Student: Which surface of the target does this antibody cover?

Tutor: A stretch of strands and a neighbouring loop on the intracellular proteinase inhibitor BsuPI domain-containing protein of Mariniphaga sediminis. None of these antibodies has been made or tested; structures and outcomes alike are computed.

Student: Here is the target: MDEKTKKKQCCLFAFLDVWDSSFAPGCTIDVPVHIINDTCEKWNGFIELSVMFEGEKVNRQNISCELAGLGKEVYEEKMKLPSEKGKYELVAEITYNSESVKSIRDFKIK

And the starting Fv, numbered sequentially along each chain: VH: EVQLQQSGPELVKPGASVKISCKTSGYTFTDSVIYWVKQSLGKSLEWIGGNNIFQDKITYKQFFKGKATLTVDKSSSTAYMELRSLTSEDSAVYYCARNRKGGLFAMAFWGQGTSVTVSS VL: DIVMTQSQKFMSTSVGDRVSVTCKSSQNVGNELAWYQQKPGQSPKALIYSASKRYSGVPDHFTGSGSGTDFTLTISNVQSADLAEYFCQQYFSDVYTFGGGTKLEIK

The predicted pose of the binder on its target:
Amino acid sequence: MDEKTKKKQCCLFAFLDVWDSSFAPGCTIDVPVHIINDTCEKWNGFIELSVMFEGEKVNRQNISCELAGLGKEVYEEKMKLPSEKGKYELVAEITYNSESVKSIRDFKIK
Amino acid sequence: EVQLQQSGPELVKPGASVKISCKTSGYTFTDSVIYWVKQSLGKSLEWIGGNNIFQDKITYKQFFKGKATLTVDKSSSTAYMELRSLTSEDSAVYYCARNRKGGLFAMAFWGQGTSVTVSS
Amino acid sequence: DIVMTQSQKFMSTSVGDRVSVTCKSSQNVGNELAWYQQKPGQSPKALIYSASKRYSGVPDHFTGSGSGTDFTLTISNVQSADLAEYFCQQYFSDVYTFGGGTKLEIK
């Protein structure tokens, strides 16, 4: 396995700074989205922030991003949660050079 | 059960405006997206735009910007589309559609359609 | 805008046959693809979402398949009630687009 090839293909990272595991129905939560550009090149793109229910998107929004080479940023997003109780996923996804990087947080609405 | 009831047929003159209503029932109106679709006689379906009431966001297909205006009345659970400066090319059946509860952005439920005829 | 192409504009078949309606997108839409049925004089009816999942009440002889750019709606054991026009539609982008439609006729 060539770990150097793997590293060059996935040099943008996103992660969700959301650690609570349950929320009230229909509430709006703060979603800090961290992004790290571990390449030497400026990146312009977007992050799709979504809420998933049973493998289906029930909410989505795009975050426009501009990030210097070797830069990092935190995007302070707000996300209105569904009214239906149940088990959900919060997903941040970026696509870079035809590769996809995801950060996923499970949560409940109760 | 989700139901969408549209206003009746319109026969109008060129240059006029028309406002089509779409009254909805079923799950919570403010958790929904209302879509609008045009179908000219014998033609395919054309997506006009969507009013995402849940996220308070309206999206139009570029061609319909300036032609269509999407609004809602939350108190009556009714969505509206106004078409302005009508020409014969606006003659069509117009549908409203709605996402399913807890689901996708796909158009799960459709209204019965509103026929708009523009004649001189 | 993402262009959706249904290359077969008309299809003719007999009761009991199997038919496949194809749909191709101009770019990758993942599985965010829906199929609609429109019978003569009626509004469209939703059949399939997420490329392959049937809505409640849709007969199991309708099967959706494919992902990315190439999608198929298969109608097995065609019945006279399946006489309709079938449309694909992507909801991957914020601006939705439909295919041109495929009219299924029964001999």

How do they meet?

Tutor: Heavy-chain F54 lies against target N59, K80, L81 and P82, and heavy-chain F105 against target V58, N59 and R60. Light-chain E32 and D94 form salt bridges with target R60.

Student: Following heavy-chain G102→R, how does binding compare with the start?

Tutor: It is predicted to be better, making this mutant the running best. In CDR-H3, glycine only grazes target F53 and V58. Arginine rests against target F53 and E84 and hydrogen-bonds to the target K85 backbone, so its reach probably helps.

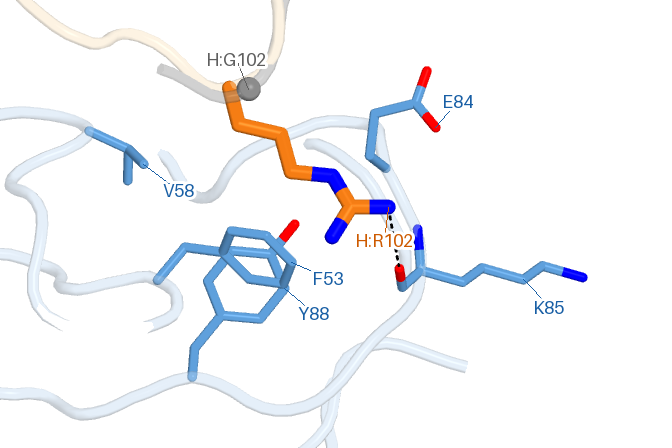
Heavy-chain G102→R, with the old residue gray, the new orange, and target residues including F53, E84 and K85 blue. Each close-up shows one of several predicted models, with close polar atoms joined by dashes; the text follows the consensus of the predictions, so the two can differ.

Student: Is heavy-chain D31→V + F105→I a weaker or stronger partner?

Tutor: Much weaker, by prediction. D31 in CDR-H1 hydrogen-bonds to target S83, while F105 in CDR-H3 lies along target K57 to R60. Losing either the polar group or the broad ring could matter, but the mutant cannot be placed reliably.

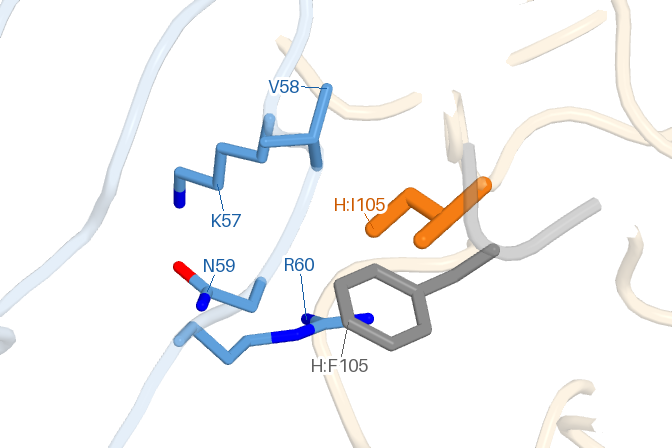
Heavy-chain F105→I with target K57, V58, N59 and R60.

Student: Is heavy-chain Q55→G + R102→M stronger than the running best?

Tutor: No, it is predicted far weaker, with no dependable placement. Glycine removes the CDR-H2 side chain that meets target N59 and hydrogen-bonds to the target R60 backbone, while methionine lacks arginine's charge. Either could be responsible.

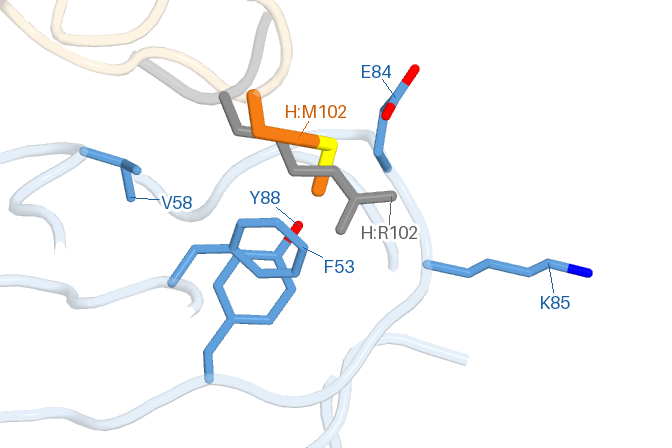
Heavy-chain R102→M with target F53, E84 and K85.

Student: How does heavy-chain R102→G + light-chain F92→Y stack up?

Tutor: Behind the running best, as modelled. Arginine's contacts disappear, the CDR-L3 backbone at 92 loses its hydrogen bond to target R60, and light-chain D94 loses its salt bridge. Undoing the earlier gain plausibly contributes; tyrosine's own effect is unclear.

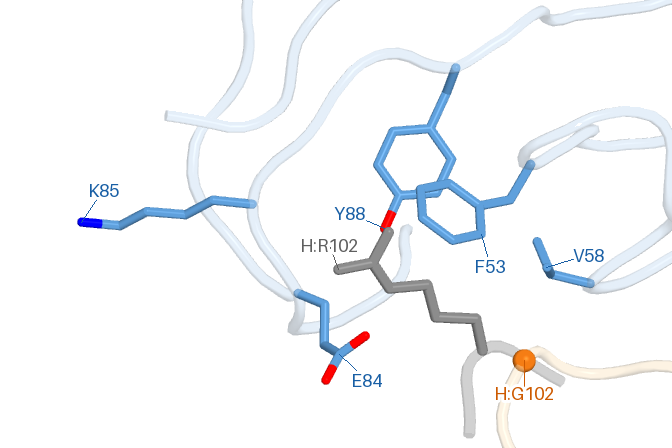
Heavy-chain R102→G with target F53, V58, E84 and K85.

Student: Following heavy-chain D31→L, how does binding compare?

Tutor: It is predicted to be worse. Leucine removes a negative charge near target E84, but gives up the bond to target S83 and finds no lasting contact. The antibody shifts, moving heavy-chain F54 from target N59, K80 and L81 onto F53 and V58.

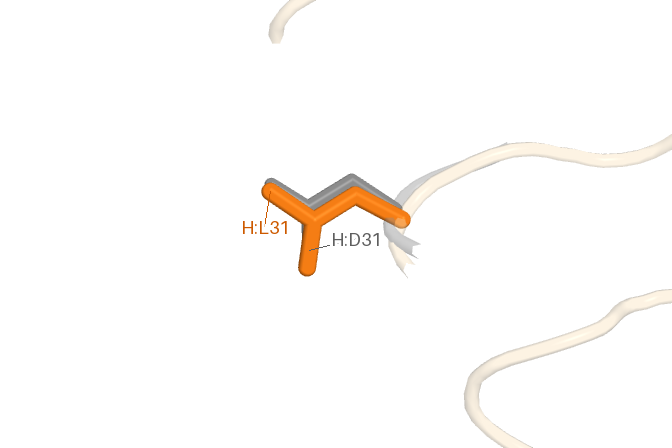
Heavy-chain D31→L, with the old binder laid onto the new pose and no target residue close enough to draw.

Student: Is heavy-chain R102→W a weaker or stronger partner?

Tutor: Far weaker, the prediction suggests, and where it sits is uncertain. A rigid, uncharged ring seems a poor substitute for flexible arginine beside the target's acidic E84.

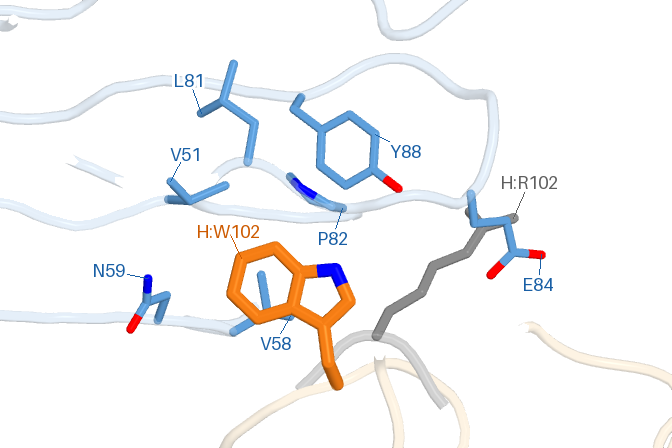
Heavy-chain R102→W with target V58, P82, E84 and Y88.

Student: Is light-chain E32→N a stronger binder?

Tutor: Yes, it is predicted stronger and becomes the running best. This CDR-L1 position surrenders salt bridges to target K57 and R60, and only brushes target R60 and N62. The antibody shifts: heavy-chain N52 hydrogen-bonds to the target V58 backbone, heavy-chain F54 moves onto target F53 and V58, and heavy-chain D31 releases target S83. Similar changes accompany heavy-chain D31→L, so these contacts alone don't explain the gain.

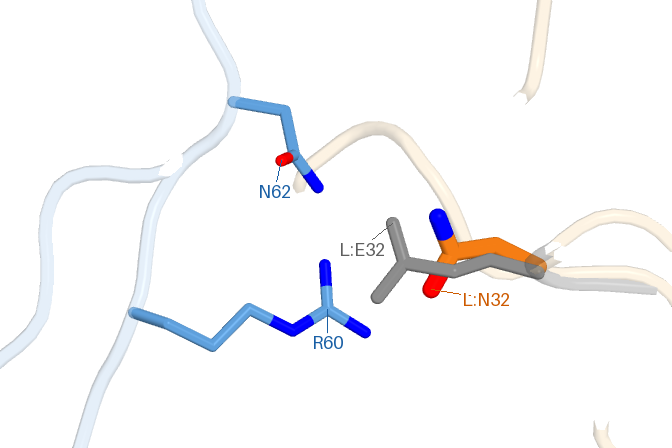
Light-chain E32→N with target R60 and N62, the old binder laid onto the new pose.

Student: How does heavy-chain Q55→Y + light-chain K53→R stack up?

Tutor: Far ahead in predicted binding, so both swaps join the running best. Tyrosine keeps glutamine's contacts with target V58, N59, P82 and the K80 backbone, and reaches target V51 and L81, a largely hydrophobic patch suited to a ring. Meanwhile heavy-chain R102 loses a salt bridge to target E54, and heavy-chain F105 leaves target V58. Light-chain 53, in CDR-L2, has no lasting contact either way, so tyrosine is the likelier cause, though the swaps aren't separated.

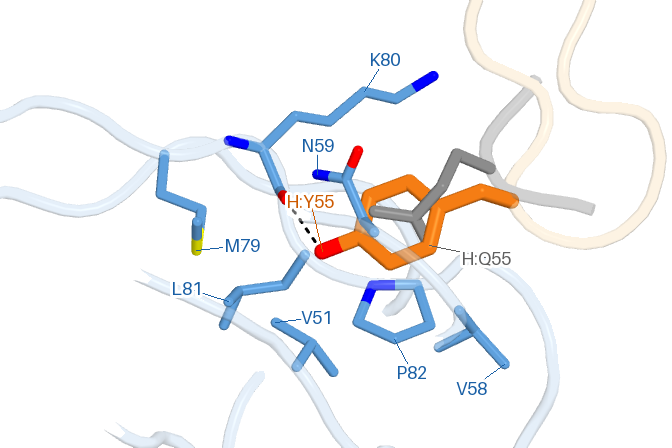
Heavy-chain Q55→Y with target V51, V58, N59, K80, L81 and P82.

Student: Is heavy-chain G103→S + light-chain F92→V stronger than that?

Tutor: No, it is computed to be far weaker, and its placement is unreliable. Heavy-chain G103 pairs backbone to backbone with target K57, while light-chain F92 covers target F46 and N62. Serine might distort the pairing, or valine might be too short.

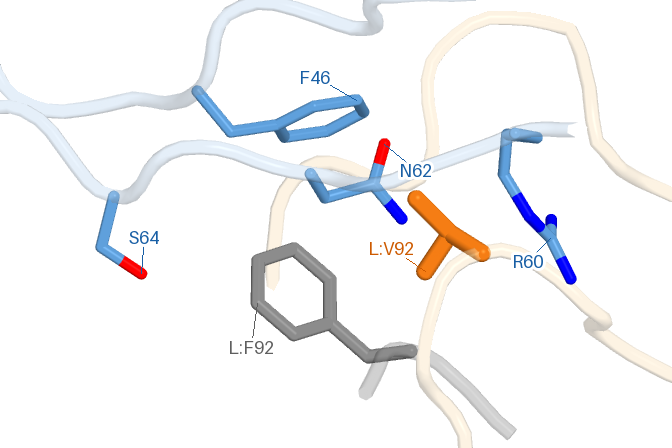
Light-chain F92→V with target F46, R60, N62 and S64.

Student: Following light-chain Y91→P, how does the binder compare?

Tutor: It is expected to bind worse. The CDR-L3 backbone keeps its hydrogen bond to target R60, and heavy-chain D56 gains a salt bridge to target K80, so the contacts don't explain it. Proline may strain the loop.

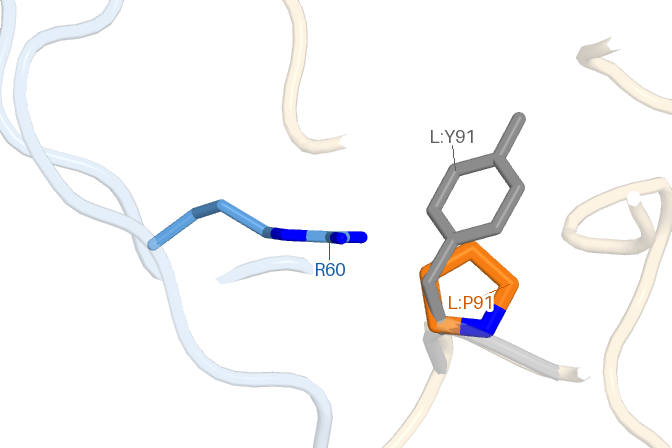
Light-chain Y91→P with target R60.

Student: Is heavy-chain N52→V a weaker or stronger partner?

Tutor: Much weaker, as modelled. This CDR-H2 asparagine hydrogen-bonds to the target V58 backbone. Valine's side chain cannot, and merely skims that residue, which suggests the bond matters.

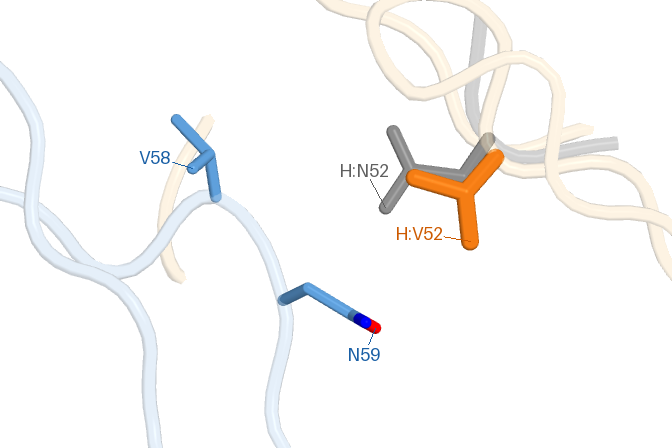
Heavy-chain N52→V with target V58 and N59.

Student: Is heavy-chain R102→G, by itself, stronger than the running best?

Tutor: No, far weaker in the prediction, with no trustworthy placement. Arginine now lies against target E56 and V58, forming a salt bridge with the former. Glycine offers neither reach nor charge, which fits the other swaps here.

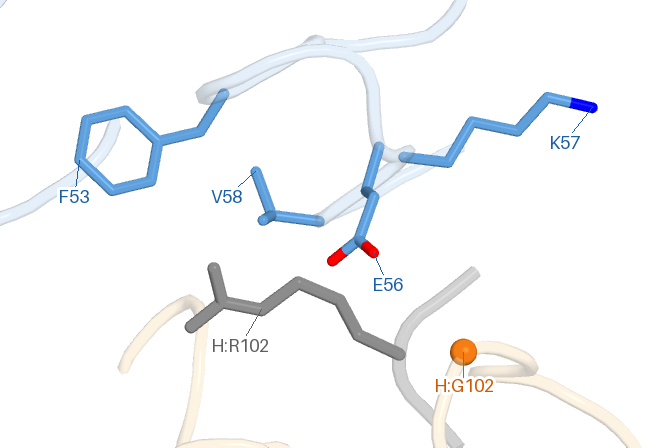
Heavy-chain R102→G with target F53, E56, K57 and V58, the mutant laid onto the earlier pose.

Student: How does heavy-chain Y55→H stack up?

Tutor: Behind, by prediction. Histidine keeps the hydrogen bond to the target K80 backbone and adds one to target N59, but no longer nestles against target V58 and K80. Coverage seems worth more here than extra polar bonding.

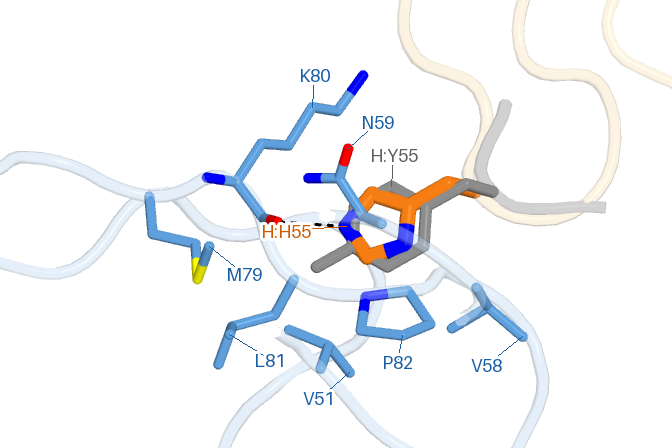
Heavy-chain Y55→H with target V51, V58, N59 and K80.

Student: Following heavy-chain F54→T, how does binding compare?

Tutor: It is predicted to be worse. This CDR-H2 phenylalanine spans target F53, V58, E84 and Y88, whereas threonine reaches only V58. It is probably too small for this partly aromatic patch.

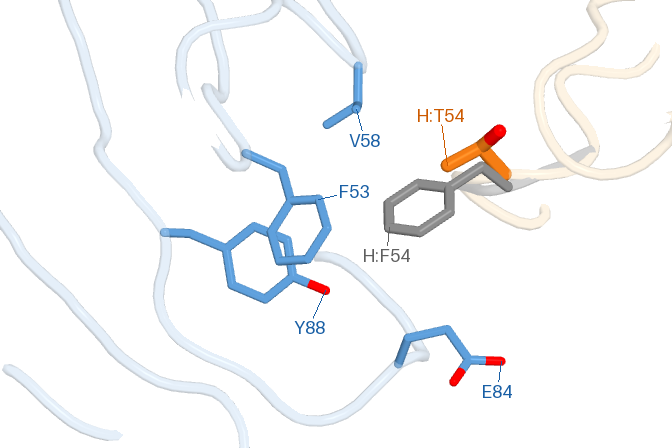
Heavy-chain F54→T with target F53, V58, E84 and Y88.

Student: Is heavy-chain F54→L a weaker or stronger partner?

Tutor: Weaker, the prediction suggests. Leucine also keeps only target V58, although heavy-chain R102 regains target E54 and heavy-chain F105 regains target V58. Hydrophobicity alone apparently cannot replace the flat ring.

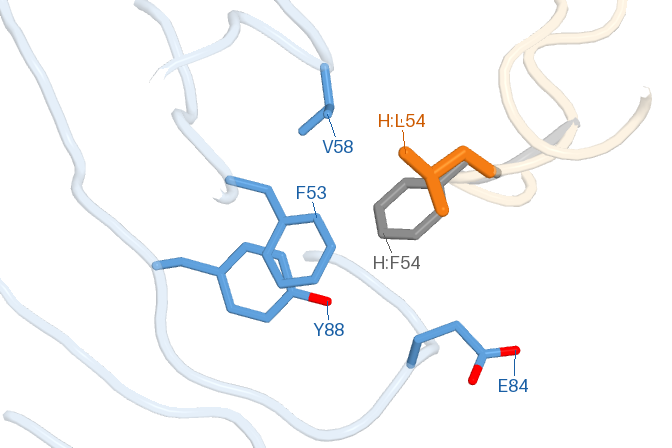
Heavy-chain F54→L with target F53, V58, E84 and Y88.

Student: Which design comes out best overall?

Tutor: The one carrying heavy-chain Q55→Y + G102→R and light-chain E32→N + K53→R. It is predicted to bind far better than the start, with a confidently modelled interface.

Its sequence is: VH: EVQLQQSGPELVKPGASVKISCKTSGYTFTDSVIYWVKQSLGKSLEWIGGNNIFYDKITYKQFFKGKATLTVDKSSSTAYMELRSLTSEDSAVYYCARNRKRGLFAMAFWGQGTSVTVSS VL: DIVMTQSQKFMSTSVGDRVSVTCKSSQNVGNNLAWYQQKPGQSPKALIYSASRRYSGVPDHFTGSGSGTDFTLTISNVQSADLAEYFCQQYFSDVYTFGGGTKLEIK

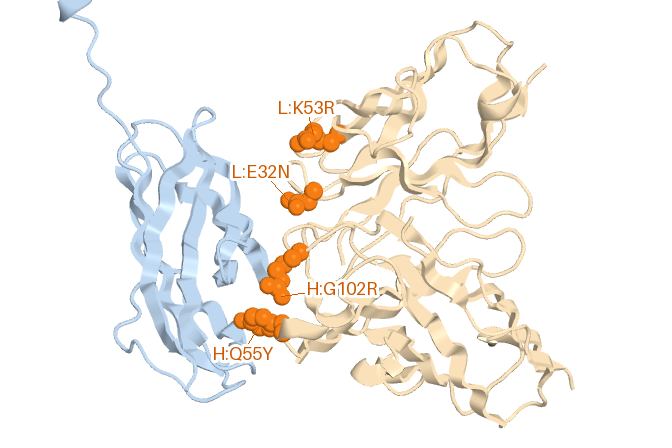
The final complex, with the target pale blue, the binder pale orange and side chains differing from the start as orange spheres.

Student: So what does this target want from a binder?

Tutor: The predictions favor aromatic rings in CDR-H2: heavy-chain F54 against target F53 and Y88, and heavy-chain Y55 across target V51, V58 and K80 to P82. They favor a long, positive side chain at heavy-chain 102 near acidic target residues, and asparagine at heavy-chain 52 to bond with the target V58 backbone. At light-chain 32, they prefer neutral asparagine to glutamate, despite the lost salt bridges.

Heavy-chain G103 and F105 and light-chain F92 also look worth keeping, though that evidence comes from paired swaps. The predictions discourage shrinking the CDR-H2 rings, uncharged residues at heavy-chain 102, valine at heavy-chain 52, leucine at heavy-chain 31 and proline at light-chain 91.